Target, phosphoribosylglycinamide formyltransferase from the Patescibacteria group: MNTKTPKNIAVFVSGTGSNFEAMLDKHIPVKLVVADRPCKALDRAKEVGIPTELIERKNFGVTFDRGLYTQKILEVLRTNDIHLVAMAGFMTILGESLFTEYDGFILNTHPSLLPLFKGDRAVRDALGAGAKETGCTIHIATARLDDGPILAQRSVPILPNDTTETLHERIKIEERALYPEVLKNILSGNLVLPHRVV

Starting nanobody binder, numbered sequentially along its chain: QVQLQESGGGLVQAGGSLRLSCAASGSTSSIKFMGWYRQAPGKEREQVAGIYKKDTISYADSVKGRFTISRDNDTVYLQMNSLKPEDTAVYYCAAFEMDSPIVGLASWYWGQGTQVTVSS

Modelled complex:
């Protein structure tokens, strides 16, 4: 194994875990599944024998200690010798210390052709702009949301009479194909992640 | 390698128009995105308009209906109408390319910028 190529992947989930399931279907070697709440993806990981860590978020308002929560995440990652983090529907925004310690080795997906339509309304905004296509982007996550080096993109047509829901489901289909492919290229060394990208 | 050259900036009275252009040169066949960003004094750089491939376009809310982005091969244009003093900024052309059609790290390129000044 090349010492420059990351090996041990953790997948972060909060819900159904459709991207996690796609990673399993494509034989991505997931070492750990981390969740911020009980969810179907966590149950699925247990079914297939992948180690799990539930780091349950106890507060959801101004009293949430993001720094402390992020340190709990980091301790789990260190204990499990994790080299690469794949965000797959993880709903808790994590503190800067994660992005400092794992600089360049945290991945996320966004349902637009970044840098177009950043933000949590990307699908609605693309539809409302009258665009003929949109897509999904796999990128390196940084402390700045939807900002970071782009690793892959896949276009998705916007059809007549699409709703936000029908368009998002079409995007998710391509996302489930693209995310495992990015992981395969990273693990094989075909795609070398930059260190200290900024 | 891609190099970007902006032109068309200048001084104009409020209500007037300017047309910016940005020519990309070099190995341009892999360019996915071209767009315009601006930076006013004391503010962060912000996206003004972008075009992905040929015809997927986004505008900042502050310029919708007044600015039009278009692309002809490796040249991108920004038609700026009904200009306001708030539009005063250095305007930068930006592009990115992927070195693989499926998976690869994007490379970003920036022009040196062109000044737009809108007098009241």
């Amino acid at each position: 194994m090349n010492t420059k190529t990351p090996k041990n992947i953790a997948v972060f989930v909060s819900g159904t875990g459709s991207n996690f399931e796609a990673m399993l279907d494509k034989h991505i070697p997931v070492k750990l599944v981390v969740a911020d709440r009980p969810c179907k993806a966590l149950d699925r990981a247990k079914e297939v024998g992948i180690p799990t860590e539930l780091i349950e978020r106890k507060n959801f308002g101004v009293t949430f200690d993001r720094g402390l929560y992020t340190q709990k995440i980091l301790e789990v990652l260190r204990t499990n010798d994790i080299h690469l983090v794949a965000m797959a529907g993880f709903m808790t925004i994590l503190g800067e210390s994660l992005f400092t310690e794992y600089d360049g080795f945290i991945l996320n997906t966004h349902p637009s052709l970044l840098p177009l339509f950043k933000g949590d309304r990307a699908v609605r905004d693309a539809l409302g702009a009258g665009a003929k296509e949109t897509g999904c982007t796999i990128h390196i996550a940084t402390a700045r949301l939807d900002d970071g080096p782009i690793l892959a993109q896949r276009s998705v047509p916007i059809l007549p009479n699409d709703t936000t829901e029908t368009l998002h489901e079409r995007i998710k289909i391509e996302e489930r194909a693209l995310y495992p492919e990015v992981l395969k290229n990273i693990l094989s060394g075909n795609l070398v992640l930059p260190h200290r990208v900024v | 390698q891609v190099q970007l050259q902006e032109s068309g900036g200048g001084l104009v009275q409020a209500g007037g128009s300017l047309r910016l252009s940005c020519a990309a040169s070099g190995s341009t066949s892999s360019i996915k995105f071209m767009g315009w960003y601006r930076q006013a004094p004391g503010k962060e750089r912000e996206q003004v308009a972008g075009i992905y491939k040929k015809d997927t376009i986004s505008y900042a809310d502050s310029v919708k209906g007044r600015f039009t982005i278009s692309r002809d091969n490796d040249t991108v244009y920004l038609q700026m109408n009904s200009l306001k003093p708030e539009d005063t900024a250095v305007y930068y052309c930006a592009a990115f390319e992927m070195d693989s059609p499926i998976v690869g790290l994007a490379s970003w390129y920036w022009g040196q910028g062109t000044q737009v000044t809108v007098s009241s």

All structures and binding effects here are computed estimates, untested by experiment.

## Design 1: L105F

Problem: Does L105F, in CDR3, make the binder bind better?

Solution: Yes, predicted binding goes up. Leu105 rests against target Pro194, whereas Phe105 reaches target Pro149, Leu151, Leu191, Leu193 and His195. The larger ring probably fills this mostly hydrophobic patch better. This design becomes the reference, the best so far, on which further swaps are made.

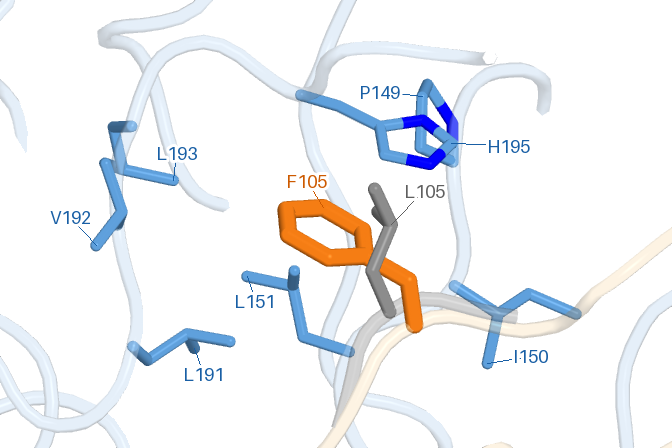
L105F near target Pro149, Leu151 and Leu193, with the old side chain gray, the new one orange and target residues blue. Each close-up shows one of several predicted models, with close polar atoms joined by dashes; the discussion ignores those that don't recur across predictions.

## Design 2: G104N

Problem: Is binding tighter, looser or the same with G104N in CDR3?

Solution: Much looser, the prediction says. Gly104 hydrogen-bonds backbone to backbone with target Leu151. Asn104 instead touches target Leu191 and bonds to the Val192 backbone. Binder Met98, Pro101 and Ile102 gain contacts, but binder Val103 leaves the target helix at Glu181, Val182 and Asn185, which may outweigh those gains. The reference stands.

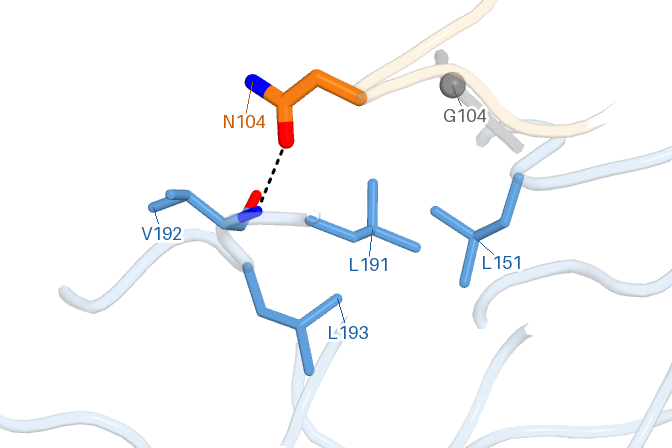
G104N beside target Leu151, Leu191 and Val192.

## Design 3: F33W, S58F, V103L

Problem: After F33W in CDR1, S58F in CDR2 and V103L in CDR3, does the binder attach better?

Solution: No, it is predicted to attach far less well. In the reference, binder Phe33 lies on target Pro115 and Leu116, binder Ser58 on target Phe117, and binder Val103 on the target helix. Enlarging all three may crowd the interface, but no reliable pose emerges to show which is responsible. None is kept.

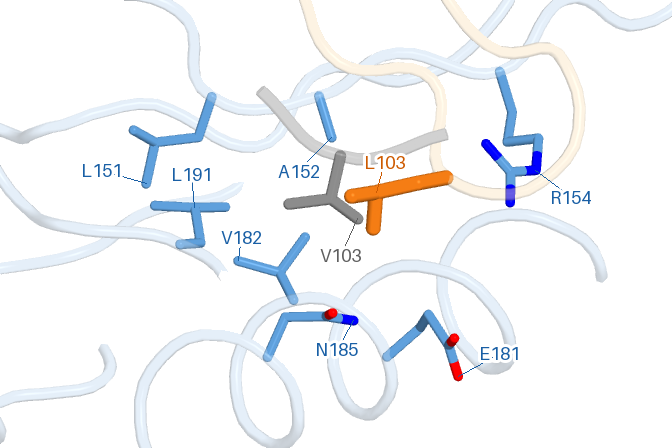
V103L near target Glu181, Val182, Asn185 and Leu191.

## Design 4: I102L

Problem: What happens to binding with I102L in CDR3?

Solution: Predicted binding increases. Ile102 only grazes target Ala152 and Glu181, and Leu102 only grazes target Ala152 and Arg154, so the contacts do not explain the gain. Moving the side chain's branch away from the backbone might ease the loop's shape. This becomes the reference.

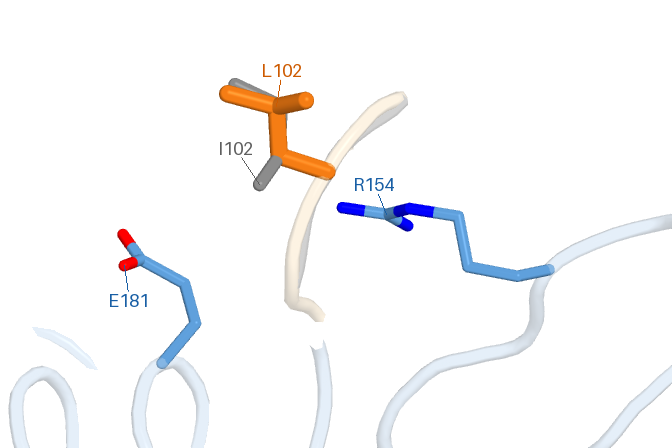
I102L beside target Arg154 and Glu181.

## Design 5: T56Q

Problem: Could T56Q, in CDR2, cost the binder some grip?

Solution: Yes, the modelled grip loosens. Thr56 sits against target Leu116, while Gln56 merely brushes that residue and target Leu113, Ala131, Glu133 and Thr134. The longer, flexible amide seems to trade a snug contact for glancing ones. Thr56 stays.

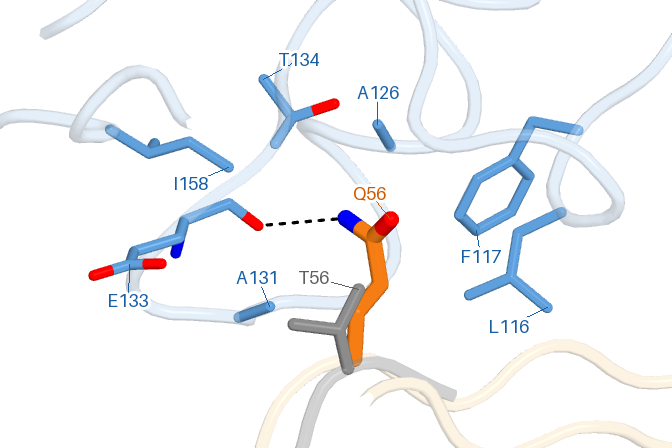
T56Q near target Leu116, Ala131, Glu133 and Thr134.

## Design 6: Y52R, G104N, A106V

Problem: What affinity change is expected from Y52R in CDR2 with G104N and A106V in CDR3?

Solution: A large predicted decrease. In the reference, binder Tyr52 covers target Leu113 and Leu116 and hydrogen-bonds to Gln153, while binder Gly104 and Ala106 pair with the target backbone at Leu151 and Ile150. The variant cannot be placed with confidence, so the damage cannot be divided among the swaps. All are dropped.

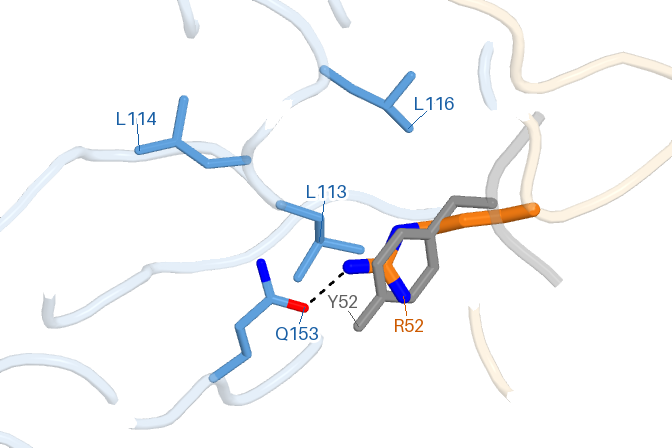
Y52R near target Leu113, Leu116 and Gln153.

## Design 7: A106V

Problem: Does A106V alone improve binding?

Solution: No, predicted binding is far worse. Ala106 bonds to the backbone of target Ile150. Val106 bonds to target Leu151 instead and presses on Ile150 through Ala152. The pose shifts, and binder Phe33, Tyr52 and Lys53 lose contacts with target Leu116, Gln153 and Ser155, respectively. Valine's branched side chain seems too bulky for the original pairing. Ala106 stays.

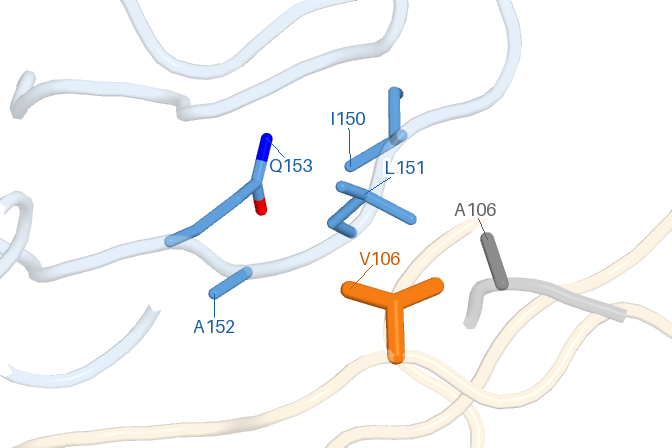
A106V against target Ile150, Leu151 and Ala152.

## Design 8: S58N, F96M, G104N

Problem: What is the verdict on S58N in CDR2 with F96M and G104N in CDR3: tighter, looser or the same?

Solution: Tighter, by prediction. Asn58 keeps serine's contact with target Phe117 but loses Leu116. Met96, also hydrophobic, meets target Pro115 and Ile150 as phenylalanine does. Asn104 again trades the bond to target Leu151 for contact with Leu191 and a bond to the Val192 backbone.

Around them, binder Met98 gains target Ala152 and Gln153, and binder Pro101 pairs with the Gln153 backbone. Binder Lys53 loses its bond to target Ser155. Binder Val103 gives up target Glu181 and Val182 and now pairs with Leu151, while binder Leu102 covers the helix.

G104N does poorly in Design 2, so its setting appears to matter. Leu102, absent there, may suit the rearranged loop, or Met96 or Asn58 may help, but no variant separates these possibilities. All three swaps enter the reference.

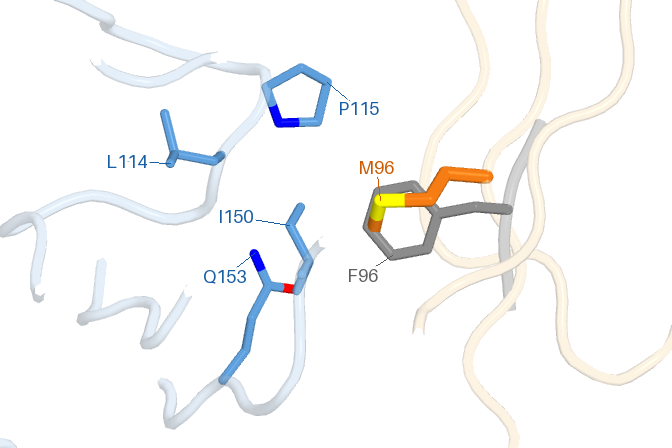
F96M near target Pro115 and Ile150.

## Design 9: Y52Q

Problem: Does the binder attach better after Y52Q?

Solution: No, it is expected to attach less well. Tyr52 leans on target Leu113 and Gln153 and hydrogen-bonds to the latter. Gln52 touches target Leu113 and Leu116 and bonds to the Leu113 backbone. Binder Thr56 and Val103 gain contacts, but binder Pro101 loses its bond to target Gln153, and binder Lys53 its salt bridge to target Glu133. Tyrosine may help hold both loops in place, and it stays.

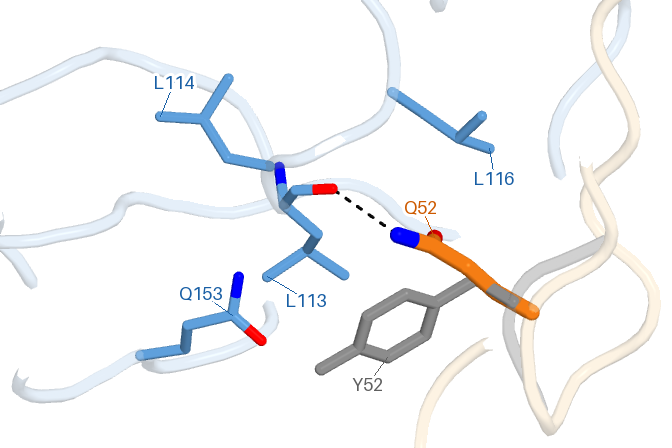
Y52Q beside target Leu113, Leu116 and Gln153.

## Design 10: Y52F, N104D, A106R

Problem: What happens when Y52F, N104D and A106R are introduced together?

Solution: Computed binding falls sharply, with no trustworthy pose. Phe52 lacks the hydroxyl available for bonding to target Gln153. The Asp104 side chain cannot donate a hydrogen bond to target Val192, and Arg106 puts bulk and charge where alanine meets target Ile150. Any of these could contribute. The reference is unchanged.

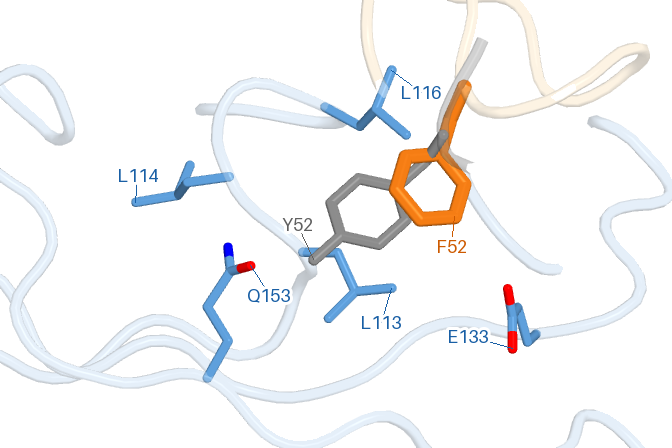
Y52F near target Leu113, Glu133 and Gln153.

## Design 11: F33Y, Y52I, V103S

Problem: Could F33Y, Y52I and V103S cost some grip?

Solution: Yes, the predicted grip loosens greatly. Tyr33 keeps phenylalanine's contacts with target Pro115 and Leu116. Ile52 touches target Leu113 and Leu116 but loses Gln153. Ser103 loses valine's backbone bond to target Leu151 and only skims Asn190 and Leu191. Despite gains elsewhere, binder Pro101 and Leu102 also lose contacts, suggesting a poorly seated CDR3. No single swap can be blamed, and none is kept.

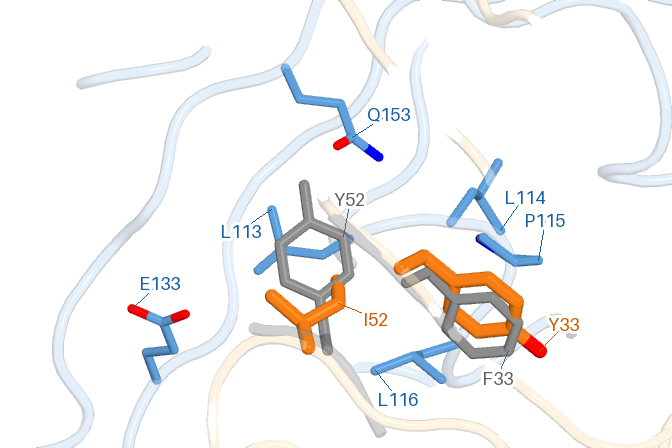
Y52I and F33Y near target Leu113, Pro115, Leu116 and Gln153.

## Design 12: F33N, Y52F, L102E

Problem: What is the expected affinity change for F33N, Y52F and L102E?

Solution: A large decrease is expected, and the pose is uncertain. Asn33 removes the ring from target Pro115 and Leu116, and Phe52 again lacks the hydroxyl. Glu102 puts negative charge where leucine meets target Val182, Leu191 and the acidic Glu181. Lost hydrophobic packing and charge repulsion are plausible causes. The reference stands.

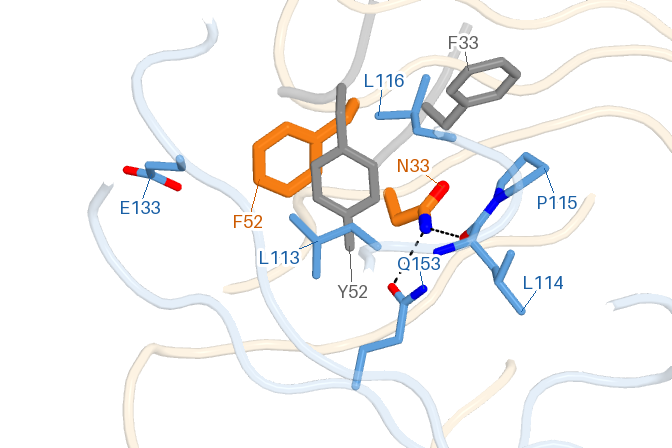
Y52F and F33N near target Pro115, Leu116 and Gln153.

## Design 13: G50Q

Problem: Does G50Q, in CDR2, make the binder bind better?

Solution: No, modelled binding is far worse. Gly50 lightly touches target Leu116, and the Gln50 variant has no dependable pose. There may be no room here for a side chain. Gly50 stays.

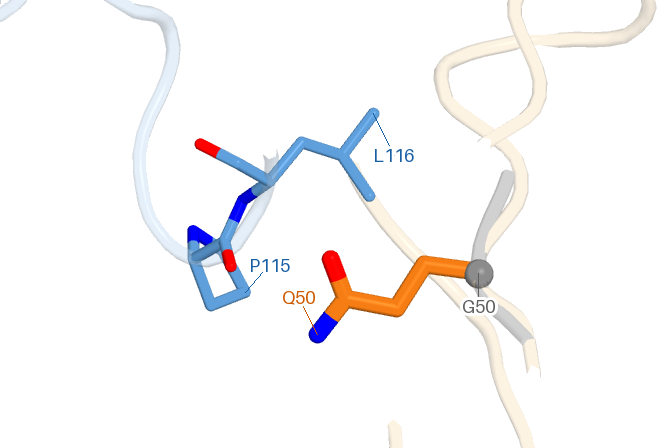
G50Q laid onto the reference pose, beside target Pro115 and Leu116.

## Design 14: F33Q

Problem: Is binding tighter, looser or the same with F33Q?

Solution: Much looser, as computed. Gln33 exchanges the ring's packing against target Pro115 and Leu116 for hydrogen bonds to target Gln153 and the Leu113 and Leu114 backbones. Some packing is gained nearby, but binder Gln47 loses its bond to target Pro115, and binder Tyr52 loses target Gln153. The new polar bonds apparently cannot repay these losses. Phe33 stays.

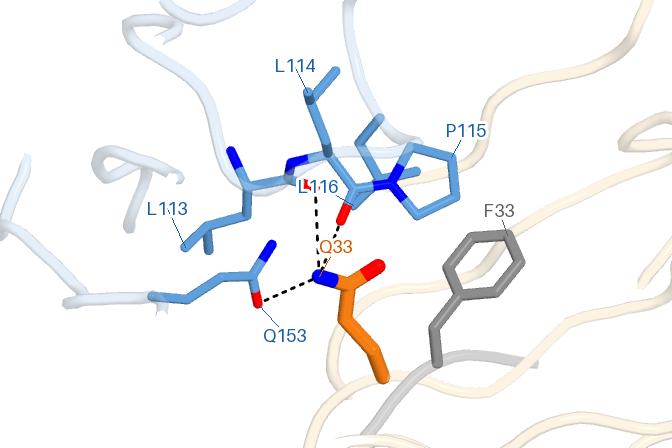
F33Q among target Leu113, Leu114, Pro115 and Gln153.

## Design 15: G50L

Problem: Does the binder attach better after G50L?

Solution: No, predicted attachment is far weaker. Replacing glycine beside target Leu116 again leaves no credible pose. Since polar glutamine and hydrophobic leucine both fare badly, size is the likelier cause. The swap is dropped.

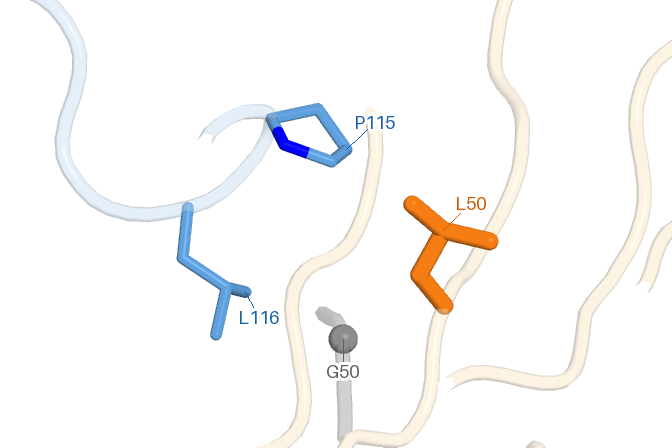
G50L beside target Pro115 and Leu116.

## What the target wants

The best overall is Design 8, which carries S58N, F96M, I102L, G104N and L105F. Its interface is confidently modelled, and it is predicted to bind far better than the start.

Final sequence: QVQLQESGGGLVQAGGSLRLSCAASGSTSSIKFMGWYRQAPGKEREQVAGIYKKDTINYADSVKGRFTISRDNDTVYLQMNSLKPEDTAVYYCAAMEMDSPLVNFASWYWGQGTQVTVSS

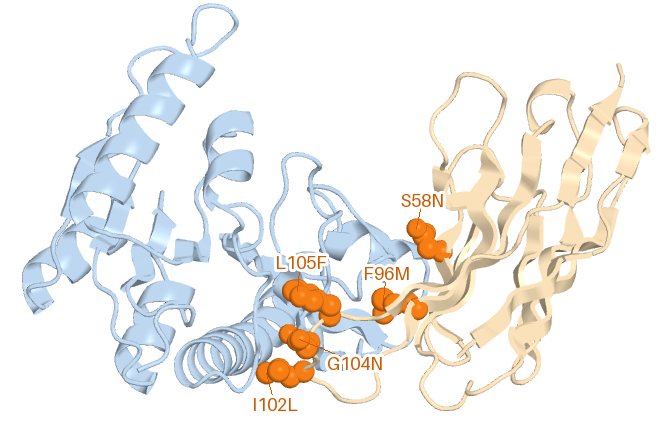
The final complex, with the target pale blue, the binder pale orange and changed side chains as orange spheres.

The predictions favor a CDR3 whose backbone, at Pro101, Val103 and Ala106, pairs with the target from Ile150 to Gln153. Hydrophobic binder side chains surround this pairing: Phe105 on the target's Leu151 and Leu193 patch, Leu102 on its helix, and Met96 and Met98 on its Ile150. Binder Asn104 is favored only in the company of the other retained swaps.

Around the target's Leu113 to Phe117 loop, they favor an aromatic ring at binder position 33, tyrosine's ring and hydroxyl at 52, compact threonine at 56 and glycine at 50. They argue against added bulk at binder positions 50 and 106, and against glutamine at 33, 52 or 56, even where it offers new hydrogen bonds.